# Side-chain swaps in a minibinder against a phage tail assembly protein

The target is a phage tail assembly protein from Bacillota.

Target sequence: MAYEQKKDTINGVDYTFQKVPPREWVKIRQRCKDKNGQALEEKLYDEILSHIVVTPKITMDDFEEVEDMEAVMEAAITFQCRRAETV

Starting minibinder: SLFEAYSGMSRRRGLRVARRVERRLRARGLDPEEPVAVLRMIADRRGSRRESRRALIEVLAFPPDFVNVLAEALAQ

Predicted structure:
């Protein structure tokens, strides 16, 4: 089954995002919290780039500016978590 | 983006949106403490733009439904 995708241009770069299934999103969130419930920010960003950002295939080290990276993270998370409108 | 839409508001408007978000989260049985604290911090300009976006990203990712609640509150 094909996953829902969205294309977005962020600071001149064309990204394709793909939703992960709800069970996988729960697992990602659980992996990105430590035993005290604190967010593991670096791990969260790695998970997003690995599982939600289909193209380009990049890591955190490939961003020149933190602001560009964070814009991508916001866009990807928003896409993953927004309810699709029913037709 | 949700960050740009929210952070571009005046303090007064931002605090109203934060109150709408709080009410909507409570109506859904969800804990509003962290998301609302982040929205108030942004409305009060208590951090740099980067710090504000980073804080918002965290609360967009973790509390259930917050993305949808914020989007609804902004649309009013």
């Amino acid at each position: 089954m094909a996953y829902e995708q969205k294309k977005d241009t962020i600071n001149g770069v064309d990204y394709t995002f793909q939703k992960v299934p709800p069970r996988e999103w729960v697992k990602i969130r659980q992996r990105c919290k430590d035993k005290n419930g604190q967010a593991l920010e670096e791990k969260l960003y790695d998970e997003i780039l690995s599982h939600i950002v289909v193209t380009p295939k990049i890591t955190m080290d490939d961003f020149e500016e933190v602001e560009d990276m964070e814009a991508v993270m916001e866009a990807a998370i928003t896409f993953q978590c927004r309810r699709a409108e029913t037709v | 983006s949700l960050f740009e839409a929210y952070s571009g508001m005046s303090r007064r408007r931002g605090l109203r949106v934060a109150r709408r978000v709080e009410r909507r989260l409570r109506a859904r049985g969800l804990d509003p403490e962290e998301p609302v604290a982040v929205l108030r911090m942004i409305a009060d300009r208590r951090g740099s733009r980067r710090e504000s976006r980073r804080a918002l990203i965290e609360v967009l990712a973790f509390p259930p439904d917050f993305v949808n609640v914020l989007a609804e509150a902004l649309a009013q």

All structures and outcomes below are computed predictions, untested by experiment.

## Round 1: R49Y and A61L

In binder helix 4, A61 rests against target I77, while R49 has no steady partner. Given these swaps, predicted binding drops sharply. The variant has no reliably placed complex and is discarded. Leucine may be too bulky beside I77, although R49Y could also contribute.

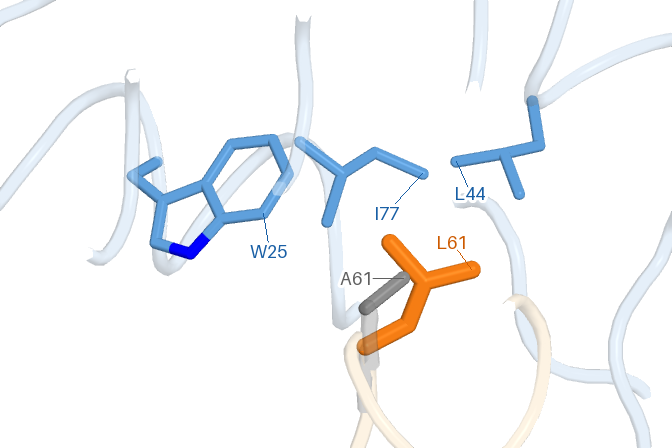
A61L beside target W25, L44 and I77, with the old side chain gray, the new one orange and target residues blue. These views use one predicted model apiece and draw its polar contacts as dashes; the description keeps to bonds found in a majority of the models.

## Round 2: R53V and I57Y

Binder R53 lies against target E70 and A71 and forms a salt bridge with E74; binder I57 touches both glutamates. The change greatly decreases predicted affinity, and the parent sequence stays. No dependable binding mode emerges. Valine cannot keep the charge pair, and tyrosine may crowd the space that isoleucine fills.

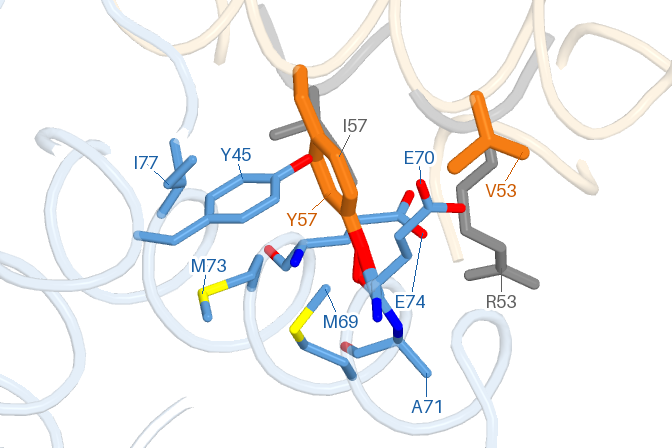
I57Y and R53V near target E70, A71, M73 and E74.

## Round 3: R49N, R50M and D65F

Binder R50 touches target V66 and pairs with E70, binder loop residue D65 pairs with target R83, and R49 has no partner. Predicted binding after these swaps is much reduced, so none is kept. The binder's placement becomes uncertain. Removing both arginines may weaken attraction to this acidic part of the target.

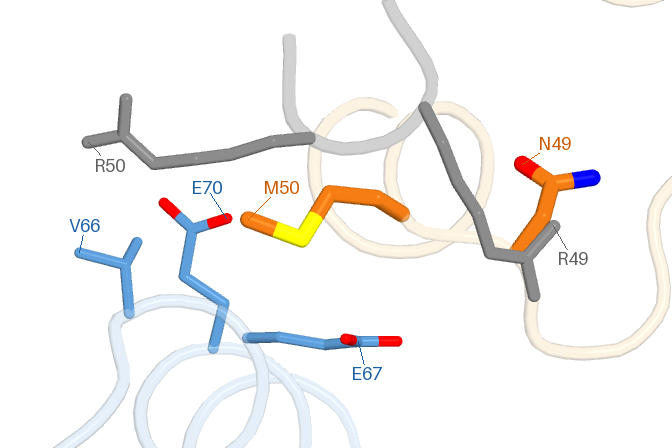
R50M and R49N near target V66, E67 and E70.

## Round 4: F3N and A61D

Binder F3 hydrogen-bonds through its backbone to target E74, and binder A61 meets target I77. As a result of the swaps, modelled affinity decreases steeply, and both are dropped. Without a trustworthy pose, one inference is that aspartate brings a costly charge to a nonpolar patch.

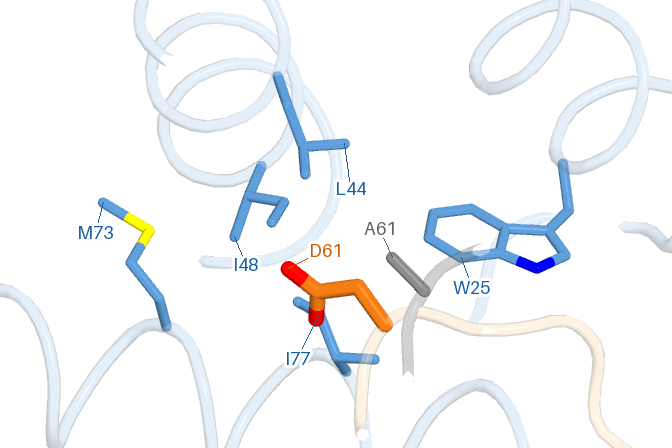
A61D, overlaid on the parent's pose, near target W25, L44 and I77.

## Round 5: F3Y and D65S

The binder's F3 backbone bonds to target E74, and its D65 pairs with target R83. Against the parent sequence, the variant loses heavily on predicted affinity and is set aside. It cannot be placed with confidence, leaving no contacts to explain the loss.

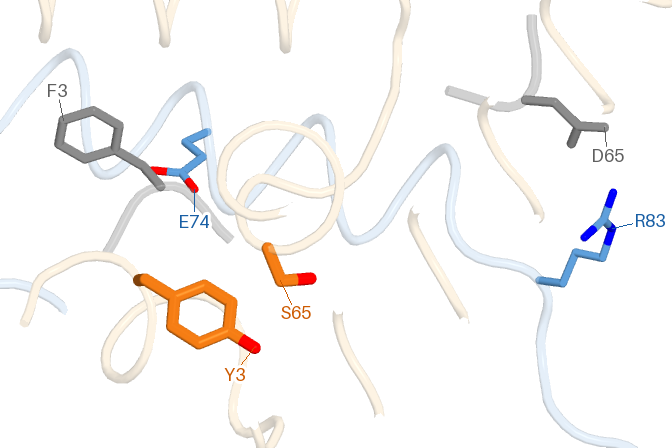
D65S and F3Y, overlaid on the parent's pose, with target E74 and R83.

## Round 6: L2R and L60F

Binder L2 makes a backbone hydrogen bond to target E74, while binder L60 grazes target E74, I77, T78 and C81. With these swaps, expected binding falls far, and the parent sequence stands. No reliable complex results. The gap between position 60 and the target helix may be too narrow for a ring, though L2R is not tested separately.

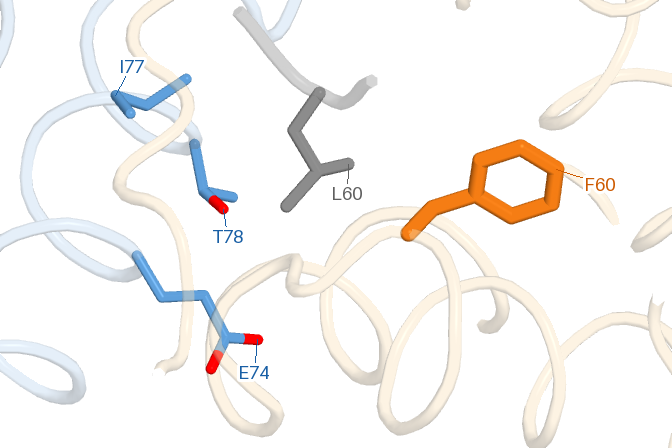
L60F, superposed on the parent's pose, with target E74, I77 and T78.

## Round 7: R49Y and A61D

Binder R49 lacks a stable contact, whereas A61 sits on target I77. The change strongly decreases computed affinity and is rejected. The pose is again uncertain. Every variant replacing A61 fares badly, suggesting a need for a small nonpolar residue, although each carries a second swap.

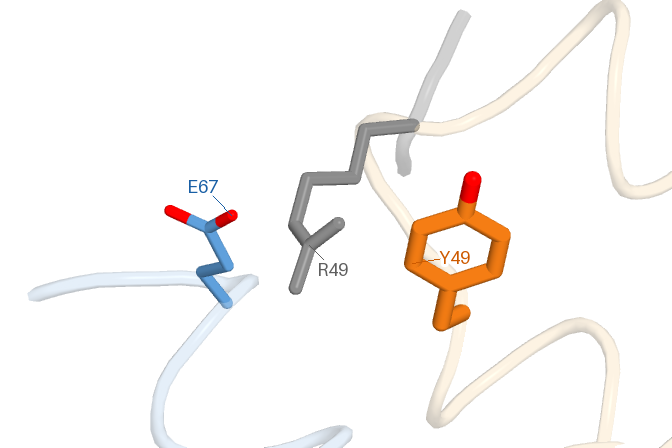
R49Y, superposed on the parent's pose, near target E67.

## Round 8: L30R, E58Q and D65G

Binder E58 touches target A39, binder D65 pairs with target R83, and loop residue L30 makes no lasting contact. Predicted binding after these swaps is improved, and the variant becomes the parent sequence.

R30 and G65 have no steady partners, and Q58 only brushes target A39 and E41. Binder R50 now leans on target E70, and binder R28 no longer sits near the like-charged target R83. Less repulsion, there and between position 58 and target E41, may explain the gain. The D65 salt bridge appears dispensable in this combination.

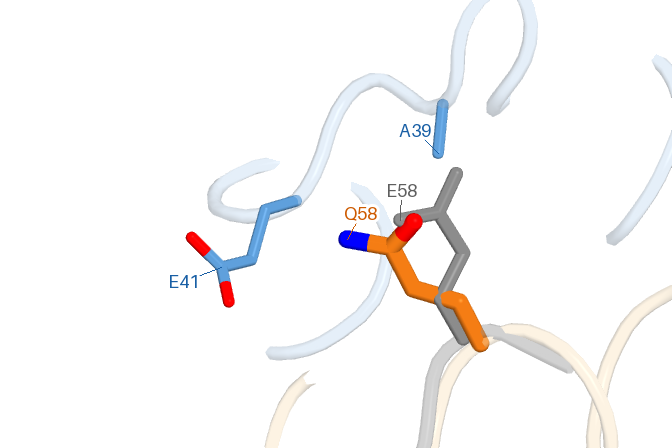
E58Q beside target A39 and E41.

## Round 9: L56F and V59A

In binder helix 4, L56 skims target E74 and V59 has no regular contact. As a result of the swaps, predicted affinity increases, and both are carried forward.

F56 still only skims E74, and A59 makes no contact. However, binder I57, Q58 and L60 settle against target M73, A39 and E74, respectively, while binder L2 and R54 lose their packing with target T78 and E41. The benefit may come from a reseating of helix 4.

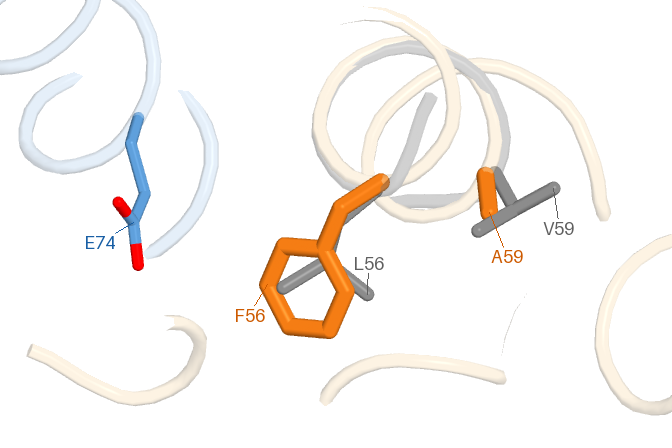
L56F and V59A with target E74.

## Round 10: R54H and N68W

Binder R54 forms a salt bridge with target E41. In helix 5, binder N68 hydrogen-bonds to the backbone of target C81 and R83 and lies against R82 and R83. The variant loses badly to the parent sequence on modelled affinity and is discarded.

H54 touches and hydrogen-bonds to E41, while W68 merely rests on R83. Binder I57 and Q58 slip from target M73 and A39. Losing the charge pair and the backbone bonds probably outweighs any benefit from a larger ring.

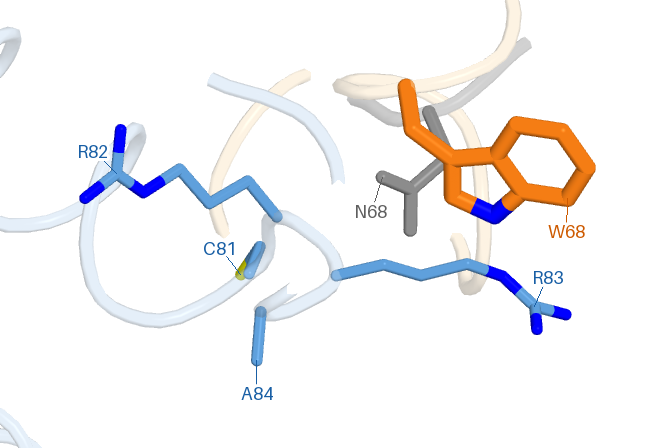
N68W beside target C81, R82 and R83.

## Round 11: R53M and I57Y

Binder R53 touches target A71 and pairs with E74; binder I57 nestles among target E70, M73 and E74. Given these swaps, predicted binding drops steeply, and neither is kept. No credible pose is found. I57Y is shared with round 2, making an oversized residue at 57 a plausible but unproven cause.

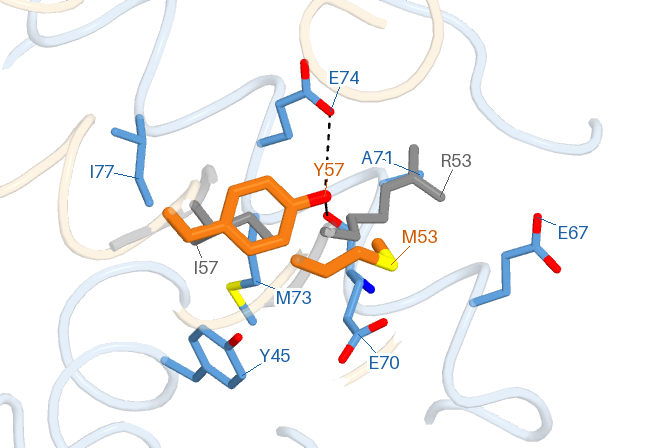
I57Y and R53M near target E70, A71, M73 and E74.

## Round 12: Y6L and V69A

Neither Y6 in binder helix 1 nor V69 in helix 5 steadily touches the target. The change increases predicted affinity, giving a new parent sequence. L6 and A69 also stay off the interface, but binder F56 now presses on target E74, and binder S1 loses a hydrogen bond to it. The effect is presumably indirect, perhaps through the binder's internal packing.

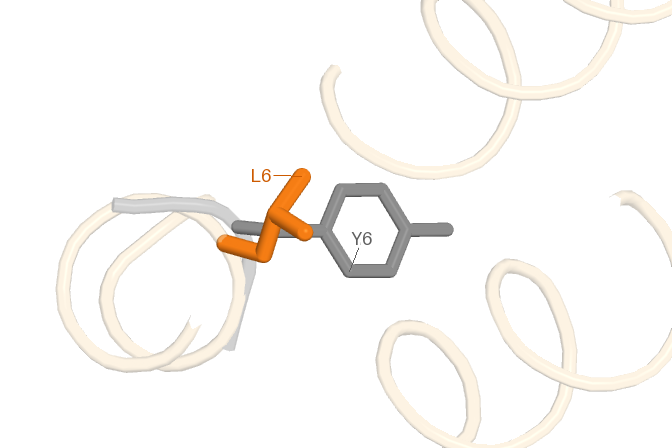
Y6L, with no target residue close enough to draw.

## Round 13: F56L and Q58G

Binder F56 and Q58 lie against target E74 and A39, respectively. Computed binding after the swaps is reduced, so the parent sequence stays. Neither replacement holds a contact, and binder L60 leaves E74, although binder L2 gains target T78. The smaller side chains likely cover less surface, and glycine may also loosen the helix.

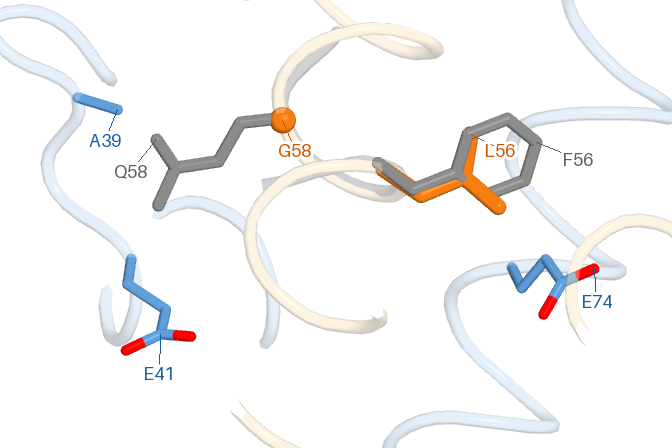
Q58G and F56L with target A39, E41 and E74.

## Round 14: F56V and E72A

Binder F56 meets target E74, and binder E72 forms a salt bridge with target R83. Following the swaps, expected affinity decreases, and both are dropped. Both contacts disappear, and binder L60 again leaves E74. Together with round 13, this suggests that the phenylalanine supports its neighbour's packing, though the lost bridge may matter too.

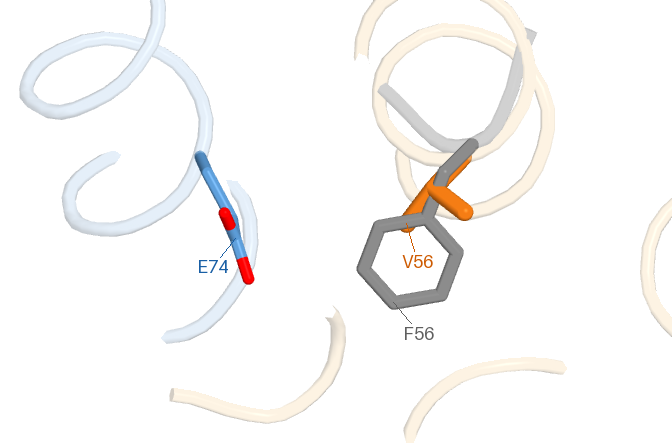
F56V beside target E74.

## Round 15: R54Y and V67F

Binder R54 pairs with target E41, and binder V67 fits against target T78, C81 and R82. Against the parent sequence, the variant loses by a wide margin on predicted affinity and is rejected.

Y54 touches E41 without a salt bridge. F67 keeps valine's partners, but binder L60 and E72 disengage from target E74 and R83. The missing charge, a ring wedging helix 5 outward, or both could be responsible.

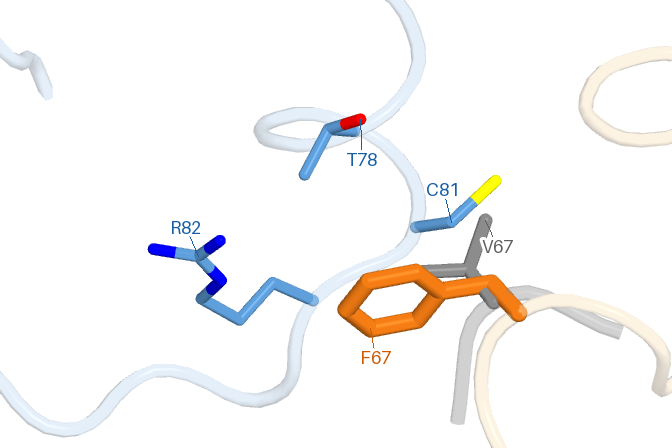
V67F against target T78, C81 and R82.

## Round 16: R53Y and N68D

Binder R53 touches target E70 and A71 and pairs with E74, while binder N68 bonds to the backbone of target C81 and R83. With these swaps, predicted binding stays about level, and the parent sequence is retained.

Y53 lies on E70 and E74 and hydrogen-bonds to E74. D68 touches target R82 and R83 and keeps the R83 backbone bond. Binder E72 loses its salt bridge, while binder R54 adds packing against target E41. The new polar contacts seem to compensate for the old.

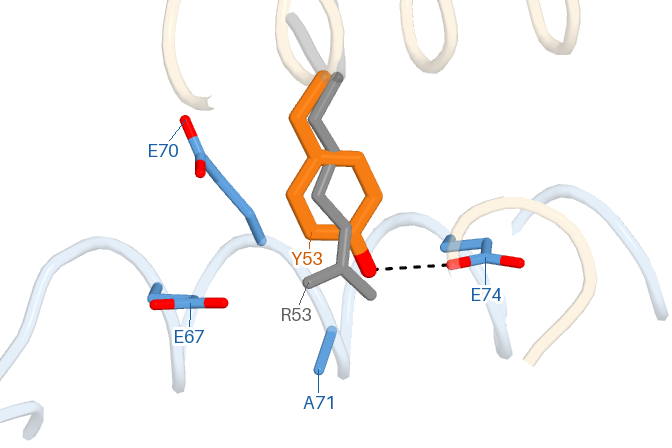
R53Y near target E70, A71 and E74.

## Round 17: L25F and A71E

Binder A71 lightly touches target R82, and L25 in binder helix 2 has no steady partner. The change leaves modelled affinity essentially unaltered and is not adopted. F25 stays off the target, while E71 lies against R82 and forms a salt bridge. Binder A61 gains target W25, but binder N68 loses its bond to target C81, so gains and losses may cancel.

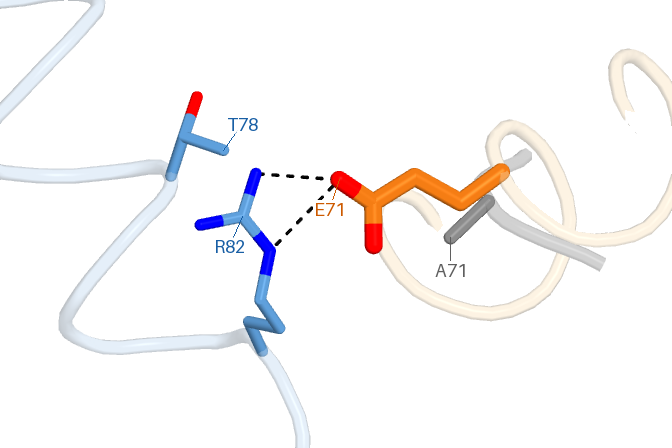
A71E with target T78 and R82.

## Round 18: F62L and N68S

Binder F62 sits among target R29, C32, K33, A39 and L44, with a backbone hydrogen bond to R29. Binder N68 bonds to the backbone of target C81 and R83. Predicted binding after the swaps is reduced, and the parent sequence stands.

L62 loses C32, L44 and the R29 bond, and S68 only grazes its partners. Binder L60 and E72 lose their contacts, although binder R54 and A61 gain packing with target E41 and W25. Both replacements are probably too short to fill their sites.

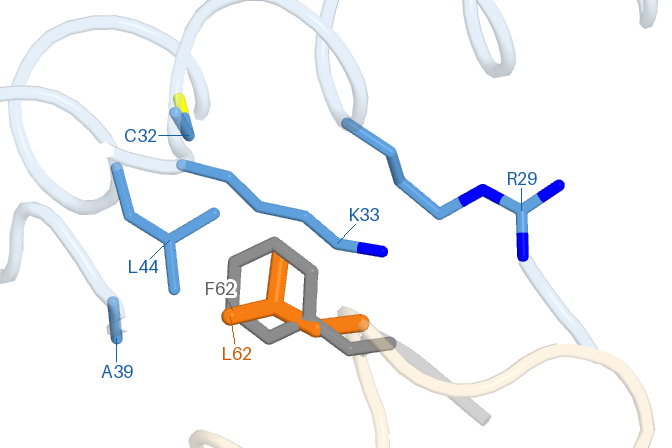
F62L among target R29, C32, K33, A39 and L44.

## The final design and what the predictions favor

The best design comes from round 12 and carries Y6L, L30R, L56F, E58Q, V59A, D65G and V69A. It is predicted to bind far better than the start, with a confidently modelled interface.

Final sequence: SLFEALSGMSRRRGLRVARRVERRLRARGRDPEEPVAVLRMIADRRGSRRESRRAFIQALAFPPGFVNALAEALAQ

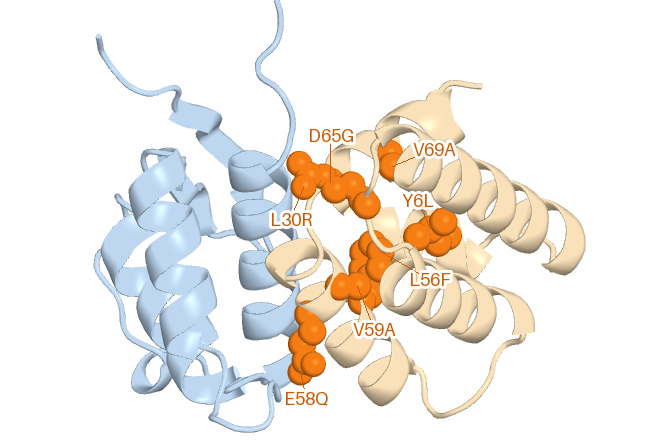
The final complex, with the target pale blue, the binder pale orange and side chains that differ from the start as orange spheres.

Because swaps always come in groups, preferences at single positions are inferences. The predictions favor an interface carried by binder helices 4 and 5, with the backbone of L2 and F3 also bonding to target E74. Along helix 4, they favor arginine at 50 and 54, near target V66 and E41, and a residue at 53 that can bond to target E74, either arginine or apparently tyrosine. Nonpolar binder residues work best when sized to their sites: F56, I57 and L60 over target E74, a small A61 against target I77, and an aromatic F62 reaching target C32 and L44. In helix 5, they favor a compact V67 and a polar side chain at 68 that reaches the target backbone.

Neutral Q58 and loop G65 accompany a predicted gain, whereas an extra salt bridge from binder position 71 brings no evident benefit. The predictions disfavor variants that add bulk at binder positions 57, 60, 61, 67 or 68, put a charge at 61, remove the charge at 54, or shrink the phenylalanines at 56 and 62.